The target is an antitoxin VbhA domain-containing protein from Gammaproteobacteria, possibly a single domain of it. The binding site lies mostly on helices and mixes hydrophobic side chains with charged and polar ones.

Target sequence: MTDTSTEAHRRACEARTWLREGYVTEAKVAELMQRISDKRGCAAANELREEMRLQWKSRREWWEGAPL

Starting nanobody (VHH) sequence: EVQLVESGGGLVQPGGSLRLSCAASGFPFHFYYMSWVRQAPGKGLEWIGRIYYNGNADYNPSLKSLVTISRDNSKNTLYLQMNSLRAEDTATYYCARPQSLLYDELAIWGQGTTVTVSS

Co-folded model of the target and the binder:
Amino acid sequence: MTDTSTEAHRRACEARTWLREGYVTEAKVAELMQRISDKRGCAAANELREEMRLQWKSRREWWEGAPL
Amino acid sequence: EVQLVESGGGLVQPGGSLRLSCAASGFPFHFYYMSWVRQAPGKGLEWIGRIYYNGNADYNPSLKSLVTISRDNSKNTLYLQMNSLRAEDTATYYCARPQSLLYDELAIWGQGTTVTVSS
């Protein structure tokens, strides 16, 4: 069984990957959320979206050269 | 067009209960957390709480015992249940949505619905 800190790390890494790939505009994020929802279900899409929001908010801390 | 329309306000006696509704349209409602905010006459904005896609909610600690936020994603509707209302709960109540899927800042607001608590 994966512990909570390991799962938290995995979620953060996935979210950061999408953000670095340019999924930072309303249109791109909405398209991504629909795509994840179709493949992994609505709960998974929303969990990813929430993590992307948190990582975006803190982007100065982990993303050198982060967009303003 | 993104729209939020509140309804359900009115006159209620102290100790009463009221449920407000917020009808959302023009965006994929189920992906957004949604917030309720109120403004008493002559006062600033007071954050009530927010609700995530799954029904979990965070509340202003000073209001937590008085309110319950809920949502029905199949109807694109947000609700605010208020109980044991007091005169100080007289305010205009707004539902609000963040600027975008990645931002916390509330940027899309309804016109508000007015609740008056008076004997």
């Amino acid at each position: 069984m994966t512990d909570t800190s390991t799962e938290a790390h995995r979620r953060a890494c996935e979210a950061r990957t999408w953000l670095r790939e340019g999924y930072v505009t309303e249109a791109k994020v909405a398209e991504l959320m629909q795509r994840i929802s179709d493949k992994r279900g609505c709960a998974a899409a929303n969990e990813l979206r929430e993590e992307m929001r948190l990582q975006w908010k803190s982007r100065r801390e982990w993303w050198e050269g982060a967009p303003l | 067009e993104v729209q939020l329309v509140e309804s359900g306000g009115g006159l209620v006696q102290p100790g009463g209960s009221l449920r407000l509704s917020c009808a959302a349209s023009g965006f994929p409602f189920h992906f957004y957390y949604m917030s309720w905010v109120r403004q008493a006459p002559g006062k600033g904005l007071e954050w009530i709480g927010r609700i995530y896609y799954n029904g979990n909610a965070d509340y202003n600690p000073s209001l937590k015992s008085l309110v319950t936020i809920s949502r029905d994603n199949s109807k694109n509707t947000l609700y605010l249940q208020m109980n044991s209302l007091r005169a100080e709960d007289t305010a205009t109540y707004y539902c609000a949505r963040p600027q975008s899927l990645l931002y916390d800042e509330l940027a899309i607001w309804g016109q508000g619905t007015t609740v008056t608590v008076s004997s």

Residues are numbered sequentially along each chain, not by an antibody scheme. All structures and outcomes here were computed, and none was checked by experiment.

In the starting model, the binder met the target through Phe31 and Tyr32 in CDR1, Tyr53 in CDR2, and Leu101, Leu102, Tyr103 and Asp104 in CDR3. This was the first working design.

The first trial changed the binder's Tyr32 to Lys and Leu102 to Gly. Tyr32 had hydrogen-bonded to target Glu26, while Leu102 lay against target Val24, Val29, Met52 and Trp56. The variant ranked lower and was dropped. It could not be placed reliably on the target, perhaps because glycine left that hydrophobic patch uncovered, though either mutation could have been responsible.

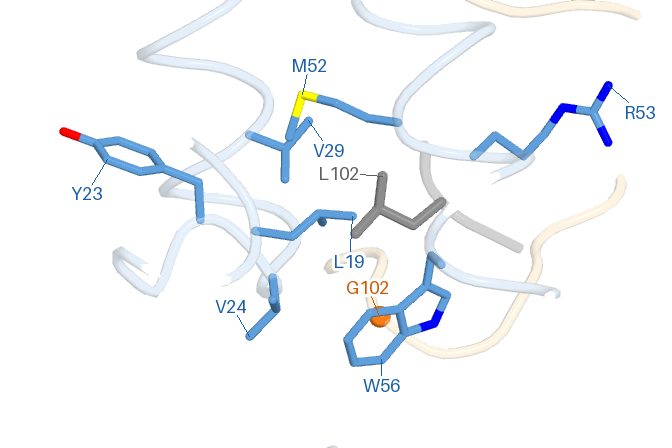
Leu102 to Gly, laid onto the earlier pose, with the old side chain in gray, the new residue in orange and target residues, including Val24, Val29, Met52 and Trp56, in blue. In every panel, a dashed line is a polar contact in that particular model; the discussion ignores those that don't recur across predictions.

Next, CDR3's Tyr103, which rested on target Trp56 and hydrogen-bonded to it, went to Ser. This mutation outperformed the start in silico and entered the working design. Ser103 only grazed target Arg53, but binder Leu101 gained a backbone hydrogen bond to target Arg49. Removing the bulky ring may have let the loop settle more favorably.

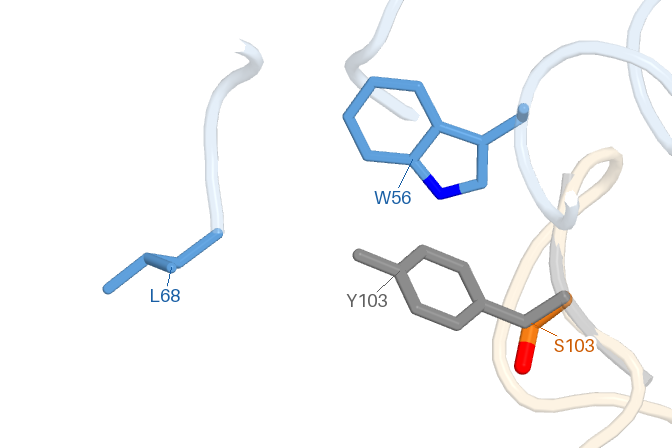
Tyr103 to Ser, with target Trp56 and Leu68.

The third trial changed Leu102 to Arg, at the binder's contact with target Val24, Val29, Met52 and Trp56. It came out far behind in the prediction, and no dependable pose emerged. Burying a charge among nonpolar side chains is costly, which probably contributed.

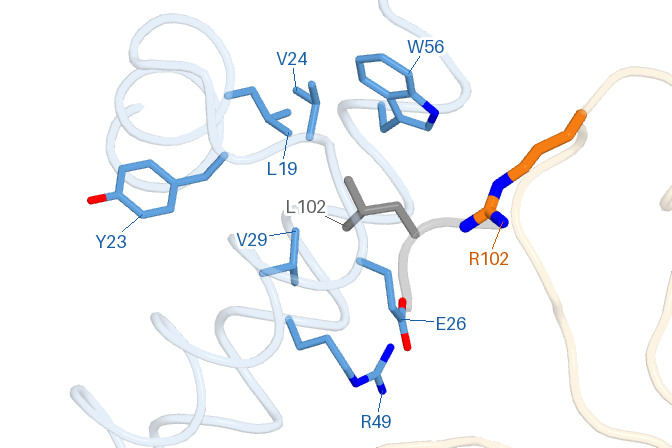
Leu102 to Arg, overlaid on the earlier pose near target Val24, Val29, Arg49 and Trp56.

Tyr53 to Thr was then paired with Asp104 to Glu. The tyrosine had leaned on target Asn46, and the aspartate had formed salt bridges with target Arg53 and Lys57. The pair ranked far lower, leaving the binding geometry uncertain. Glutamate keeps the charge but reaches farther, and threonine offers much less surface than tyrosine, so either could have spoiled the fit.

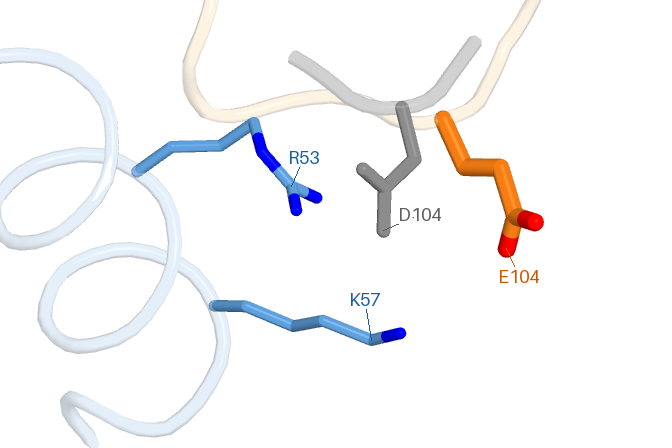
Asp104 to Glu, superimposed on the earlier pose beside target Arg53 and Lys57.

The fifth trial combined Tyr32 to Asp with Tyr52 to Arg. Tyr32 held the hydrogen bond to target Glu26, whereas CDR2's Tyr52 merely brushed target Glu50. Together the mutations were predicted to weaken binding. No trustworthy contacts could be read, but repulsion between Asp32 and target Glu26 is one possible cause.

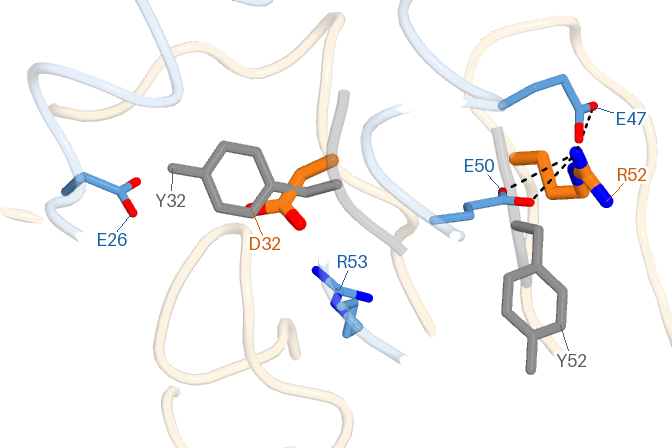
Tyr52 to Arg and Tyr32 to Asp, with target Glu26, Glu47, Glu50 and Arg53.

In CDR3, Arg97 to Lys was tried with Leu101 to Phe. Arg97 had no lasting target contact. Leu101 nestled against target Glu26, Val29, Ala30 and Arg49, with backbone hydrogen bonds to Glu26 and Arg49. The variant underperformed badly in silico and lacked a convincing pose. The ring may have been too large for the leucine's space, although this trial could not separate the two mutations.

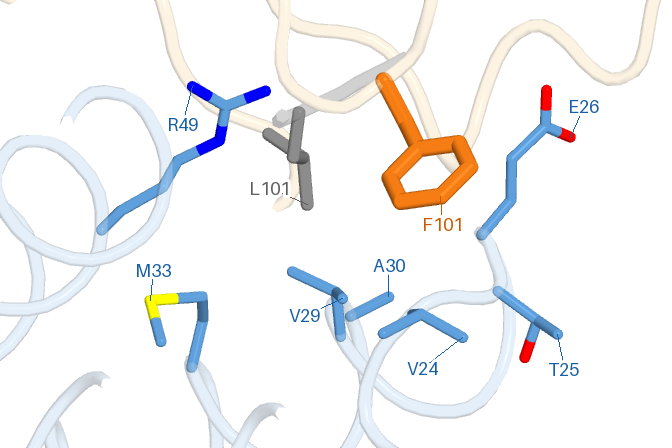
Leu101 to Phe, among target Glu26, Val29, Ala30, Met33 and Arg49.

The seventh trial changed Tyr53 to Phe, beside target Asn46, and Leu102 to Gln, on the target's hydrophobic patch. It ranked far below the working design, with no reliable placement. Glutamine is close to leucine in size but polar, making it a plausible cause, though losing the tyrosine hydroxyl may also have mattered.

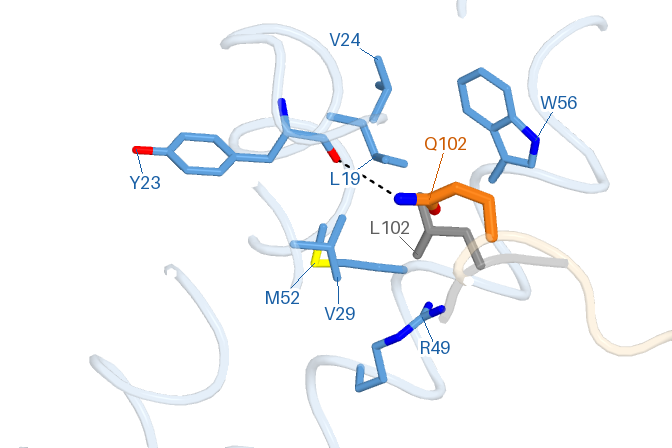
Leu102 to Gln, with target Val24, Val29, Met52 and Trp56.

Arg97 to Leu and Asp104 to Thr followed. Of these binder residues, only Asp104 had steadily engaged the target, pairing with its Arg53 and Lys57. The mutations were predicted to weaken binding greatly, and the complex was poorly defined. Threonine cannot make salt bridges, and replacing Arg97 might also have disturbed the base of CDR3.

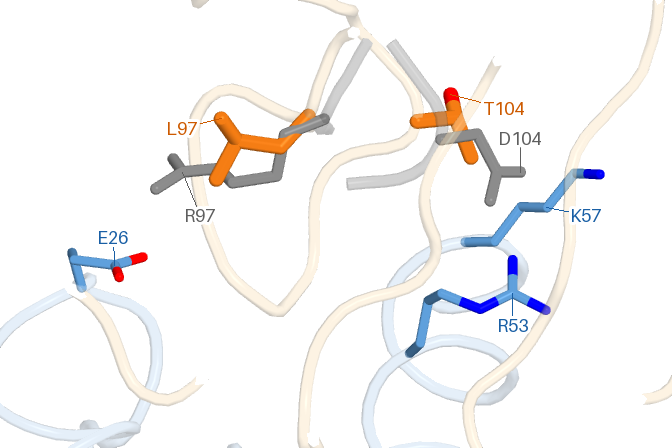
Asp104 to Thr and Arg97 to Leu, with target Glu26, Arg53 and Lys57.

The ninth trial changed Tyr33 to Pro in CDR1 and Ala107 to Gly in CDR3. Tyr33 had lain against target Arg53, while Ala107 made no consistent contact. The variant came out ahead in the prediction, and both mutations joined Ser103 in the working design. Pro33 now rested on target Arg49, and Gly107 stayed out of steady contact. Proline may have stiffened CDR1 in a useful shape, or glycine may have relaxed CDR3, but neither was tested alone.

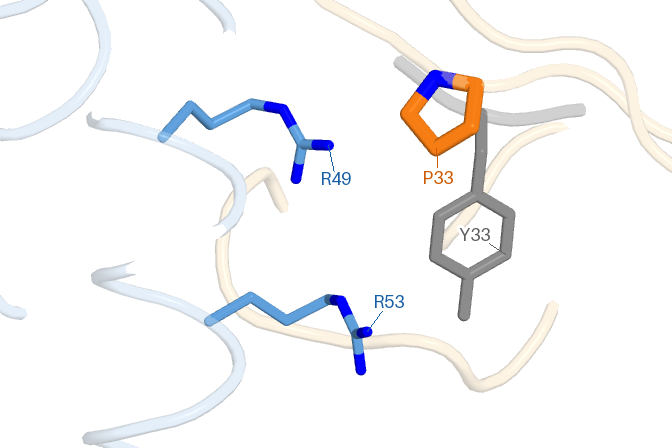
Tyr33 to Pro, with target Arg49 and Arg53.

Tyr53 to Arg was next combined with Leu101 to Arg. Tyr53 by now touched target Ala43 as well as Asn46, and Leu101 still sat between target Glu26, Val29, Ala30 and Arg49. This design ranked far lower and could not be positioned with confidence. An arginine at 101 would probably crowd that space and bring like charge close to target Arg49, though the CDR2 mutation may have shared the blame.

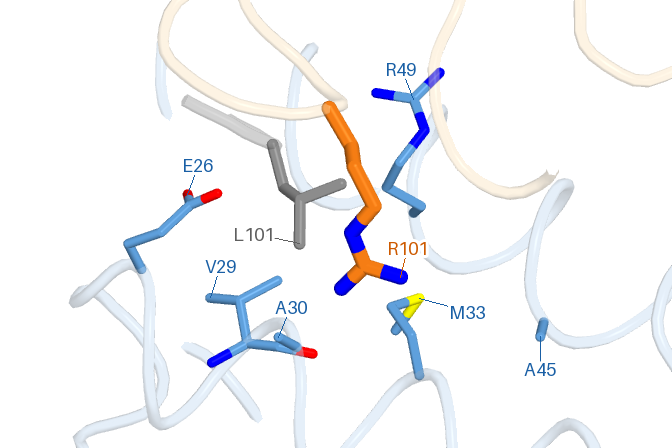
Leu101 to Arg, laid onto the earlier pose near target Glu26, Val29, Ala30 and Arg49.

The eleventh trial changed only Tyr53 to Leu, at the binder's contact with target Ala43 and Asn46. It underperformed the working design in silico. Leu53 kept the contact with Asn46 but lost Ala43, while binder Tyr52 settled against target Glu50. The longer, flatter tyrosine seems to have covered this helical surface better.

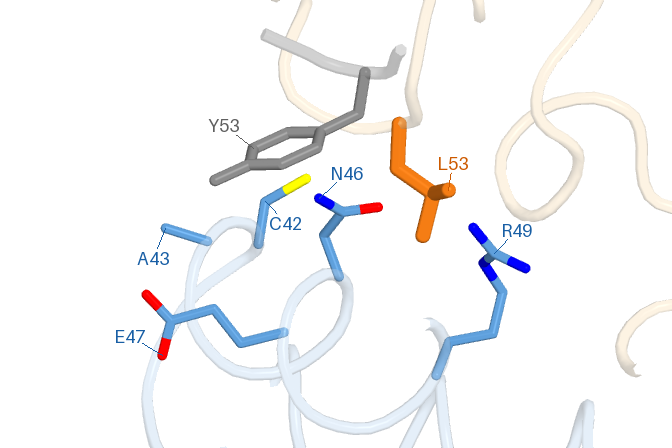
Tyr53 to Leu, with target Cys42, Ala43, Asn46 and Glu47.

Leu101 to Phe was then tried alone, again replacing the leucine held by target Glu26, Val29, Ala30 and Arg49. The prediction put it far behind, without a credible pose. Phenylalanine was therefore enough to do harm with Arg97 intact, suggesting that this position depends on size and shape as well as hydrophobicity.

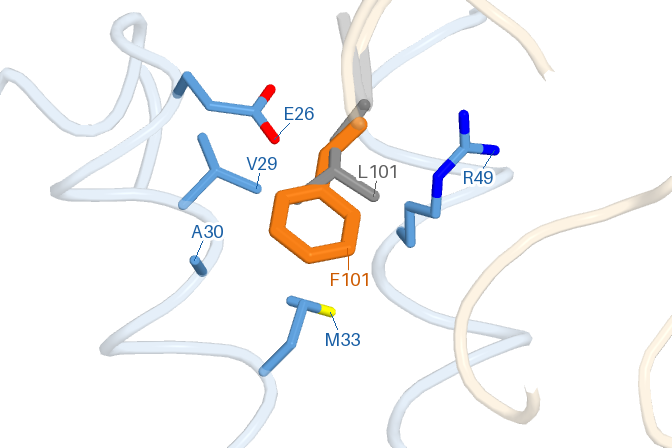
Leu101 to Phe, beside target Glu26, Val29, Ala30, Met33 and Arg49.

The thirteenth trial changed His30 to Lys in CDR1, where the histidine had lightly touched target Cys42 and Asn46. The mutation was predicted to strengthen binding and was carried into the working design. Lys30 skimmed the same residues and also reached target Gln34 and Ser37. A long, flexible side chain may suit this edge of the site, but such faint contacts do not fully explain the gain.

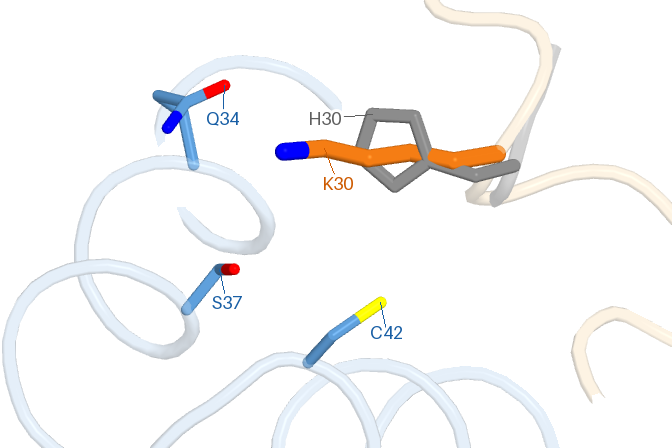
His30 to Lys, with target Gln34, Ser37 and Cys42.

Phe31 to Val came next, together with Leu101 to Tyr. Phe31 had covered target Met33, Gln34 and Ser37, with a backbone hydrogen bond to target Arg49, and Leu101 occupied its usual place by target Val29 and Ala30. The variant ranked far lower, and its pose was uncertain. Tyrosine probably fitted position 101 as poorly as phenylalanine had, so the effect of the smaller Val31 could not be judged.

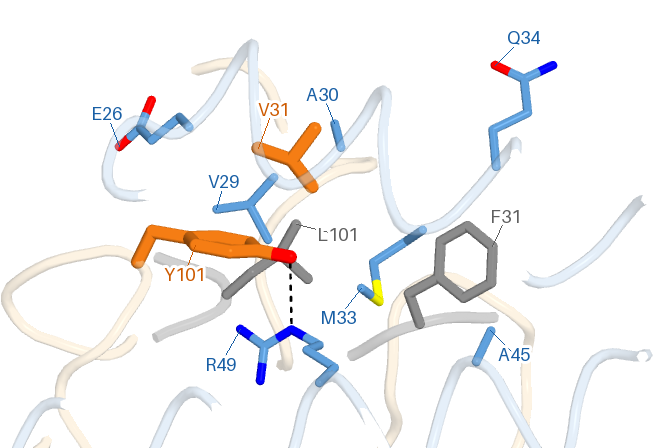
Leu101 to Tyr and Phe31 to Val, with target Glu26, Val29, Met33, Gln34 and Arg49.

The fifteenth trial changed Tyr32 to Phe, at the binder's hydrogen bond to target Glu26. It came out behind in the prediction. Phe32 made only glancing contact with Glu26, and a new contact between binder Tyr53 and target Cys42 did not compensate. Because the two side chains differ only by a hydroxyl, the lost hydrogen bond is the likely reason.

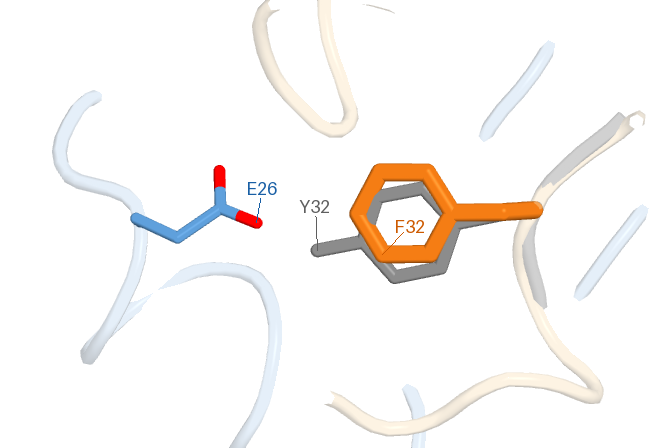
Tyr32 to Phe, with target Glu26.

CDR3's Glu105, which had no persistent contact with the target, then went to Ala. The variant ranked about level with the working design and was not adopted. Ala105 did not engage the target either, so this side chain appeared to matter little.

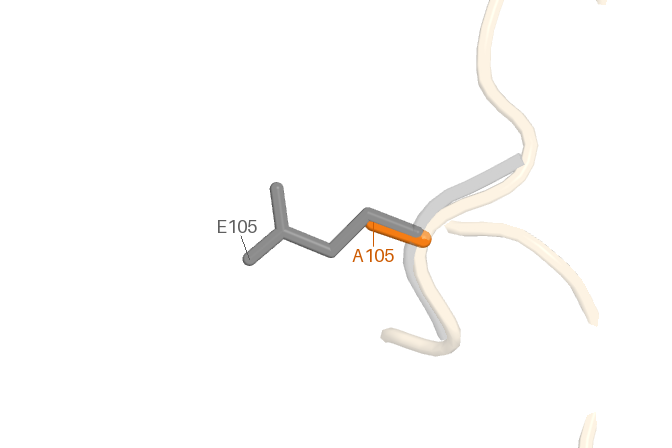
Glu105 to Ala, with no target residue near enough to be drawn.

The seventeenth trial changed only Leu102 to Gly, where the binder met target Val24, Val29, Met52 and Trp56. Binding was predicted to weaken sharply, and no reliable pose remained. Glycine has no side chain to cover the patch and may also have loosened the loop. Together with the arginine result, this suggests a need for nonpolar bulk here.

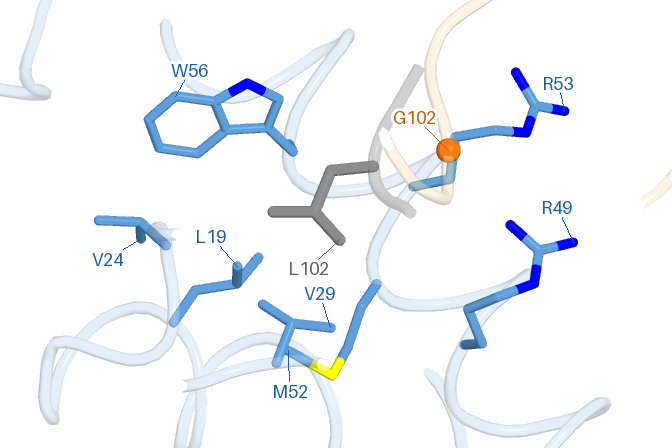
Leu102 to Gly, overlaid on the earlier pose near target Val24, Val29, Met52 and Trp56.

The best design overall was the one from the thirteenth trial, carrying His30 to Lys, Tyr33 to Pro, Tyr103 to Ser and Ala107 to Gly. It ranked far higher than the start, and its interface was predicted with confidence.

Final sequence: EVQLVESGGGLVQPGGSLRLSCAASGFPFKFYPMSWVRQAPGKGLEWIGRIYYNGNADYNPSLKSLVTISRDNSKNTLYLQMNSLRAEDTATYYCARPQSLLSDELGIWGQGTTVTVSS

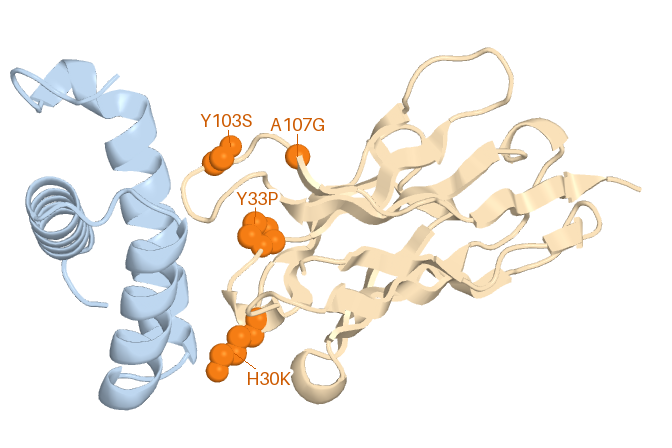
The whole final complex, with the target in pale blue, the binder in pale orange and the side chains that differ from the start as orange spheres.

Against this target, the predictions chiefly favor a pair of leucines in CDR3. Leu101 fits against target Glu26, Val29, Ala30 and Arg49 while its backbone hydrogen-bonds to Glu26 and Arg49, and Leu102 covers target Val24, Val29, Met52 and Trp56. Around them, the predictions favor Tyr32, with its hydroxyl for target Glu26, and Tyr53 against target Ala43 and Asn46. They also support keeping aromatic Phe31 on target Met33, Gln34 and Ser37, and acidic Asp104 paired with target Arg53, although neither was mutated alone.

The predicted gains lay beside these anchors: a small serine at 103, a flexible lysine at 30, and proline at 33 together with glycine at 107. The changes to avoid are an aromatic ring at 101, glycine or arginine at 102, leucine at 53 and loss of the hydroxyl at 32. Arginine at 101 and glutamine at 102 also look unfavorable, though that evidence comes only from paired mutations.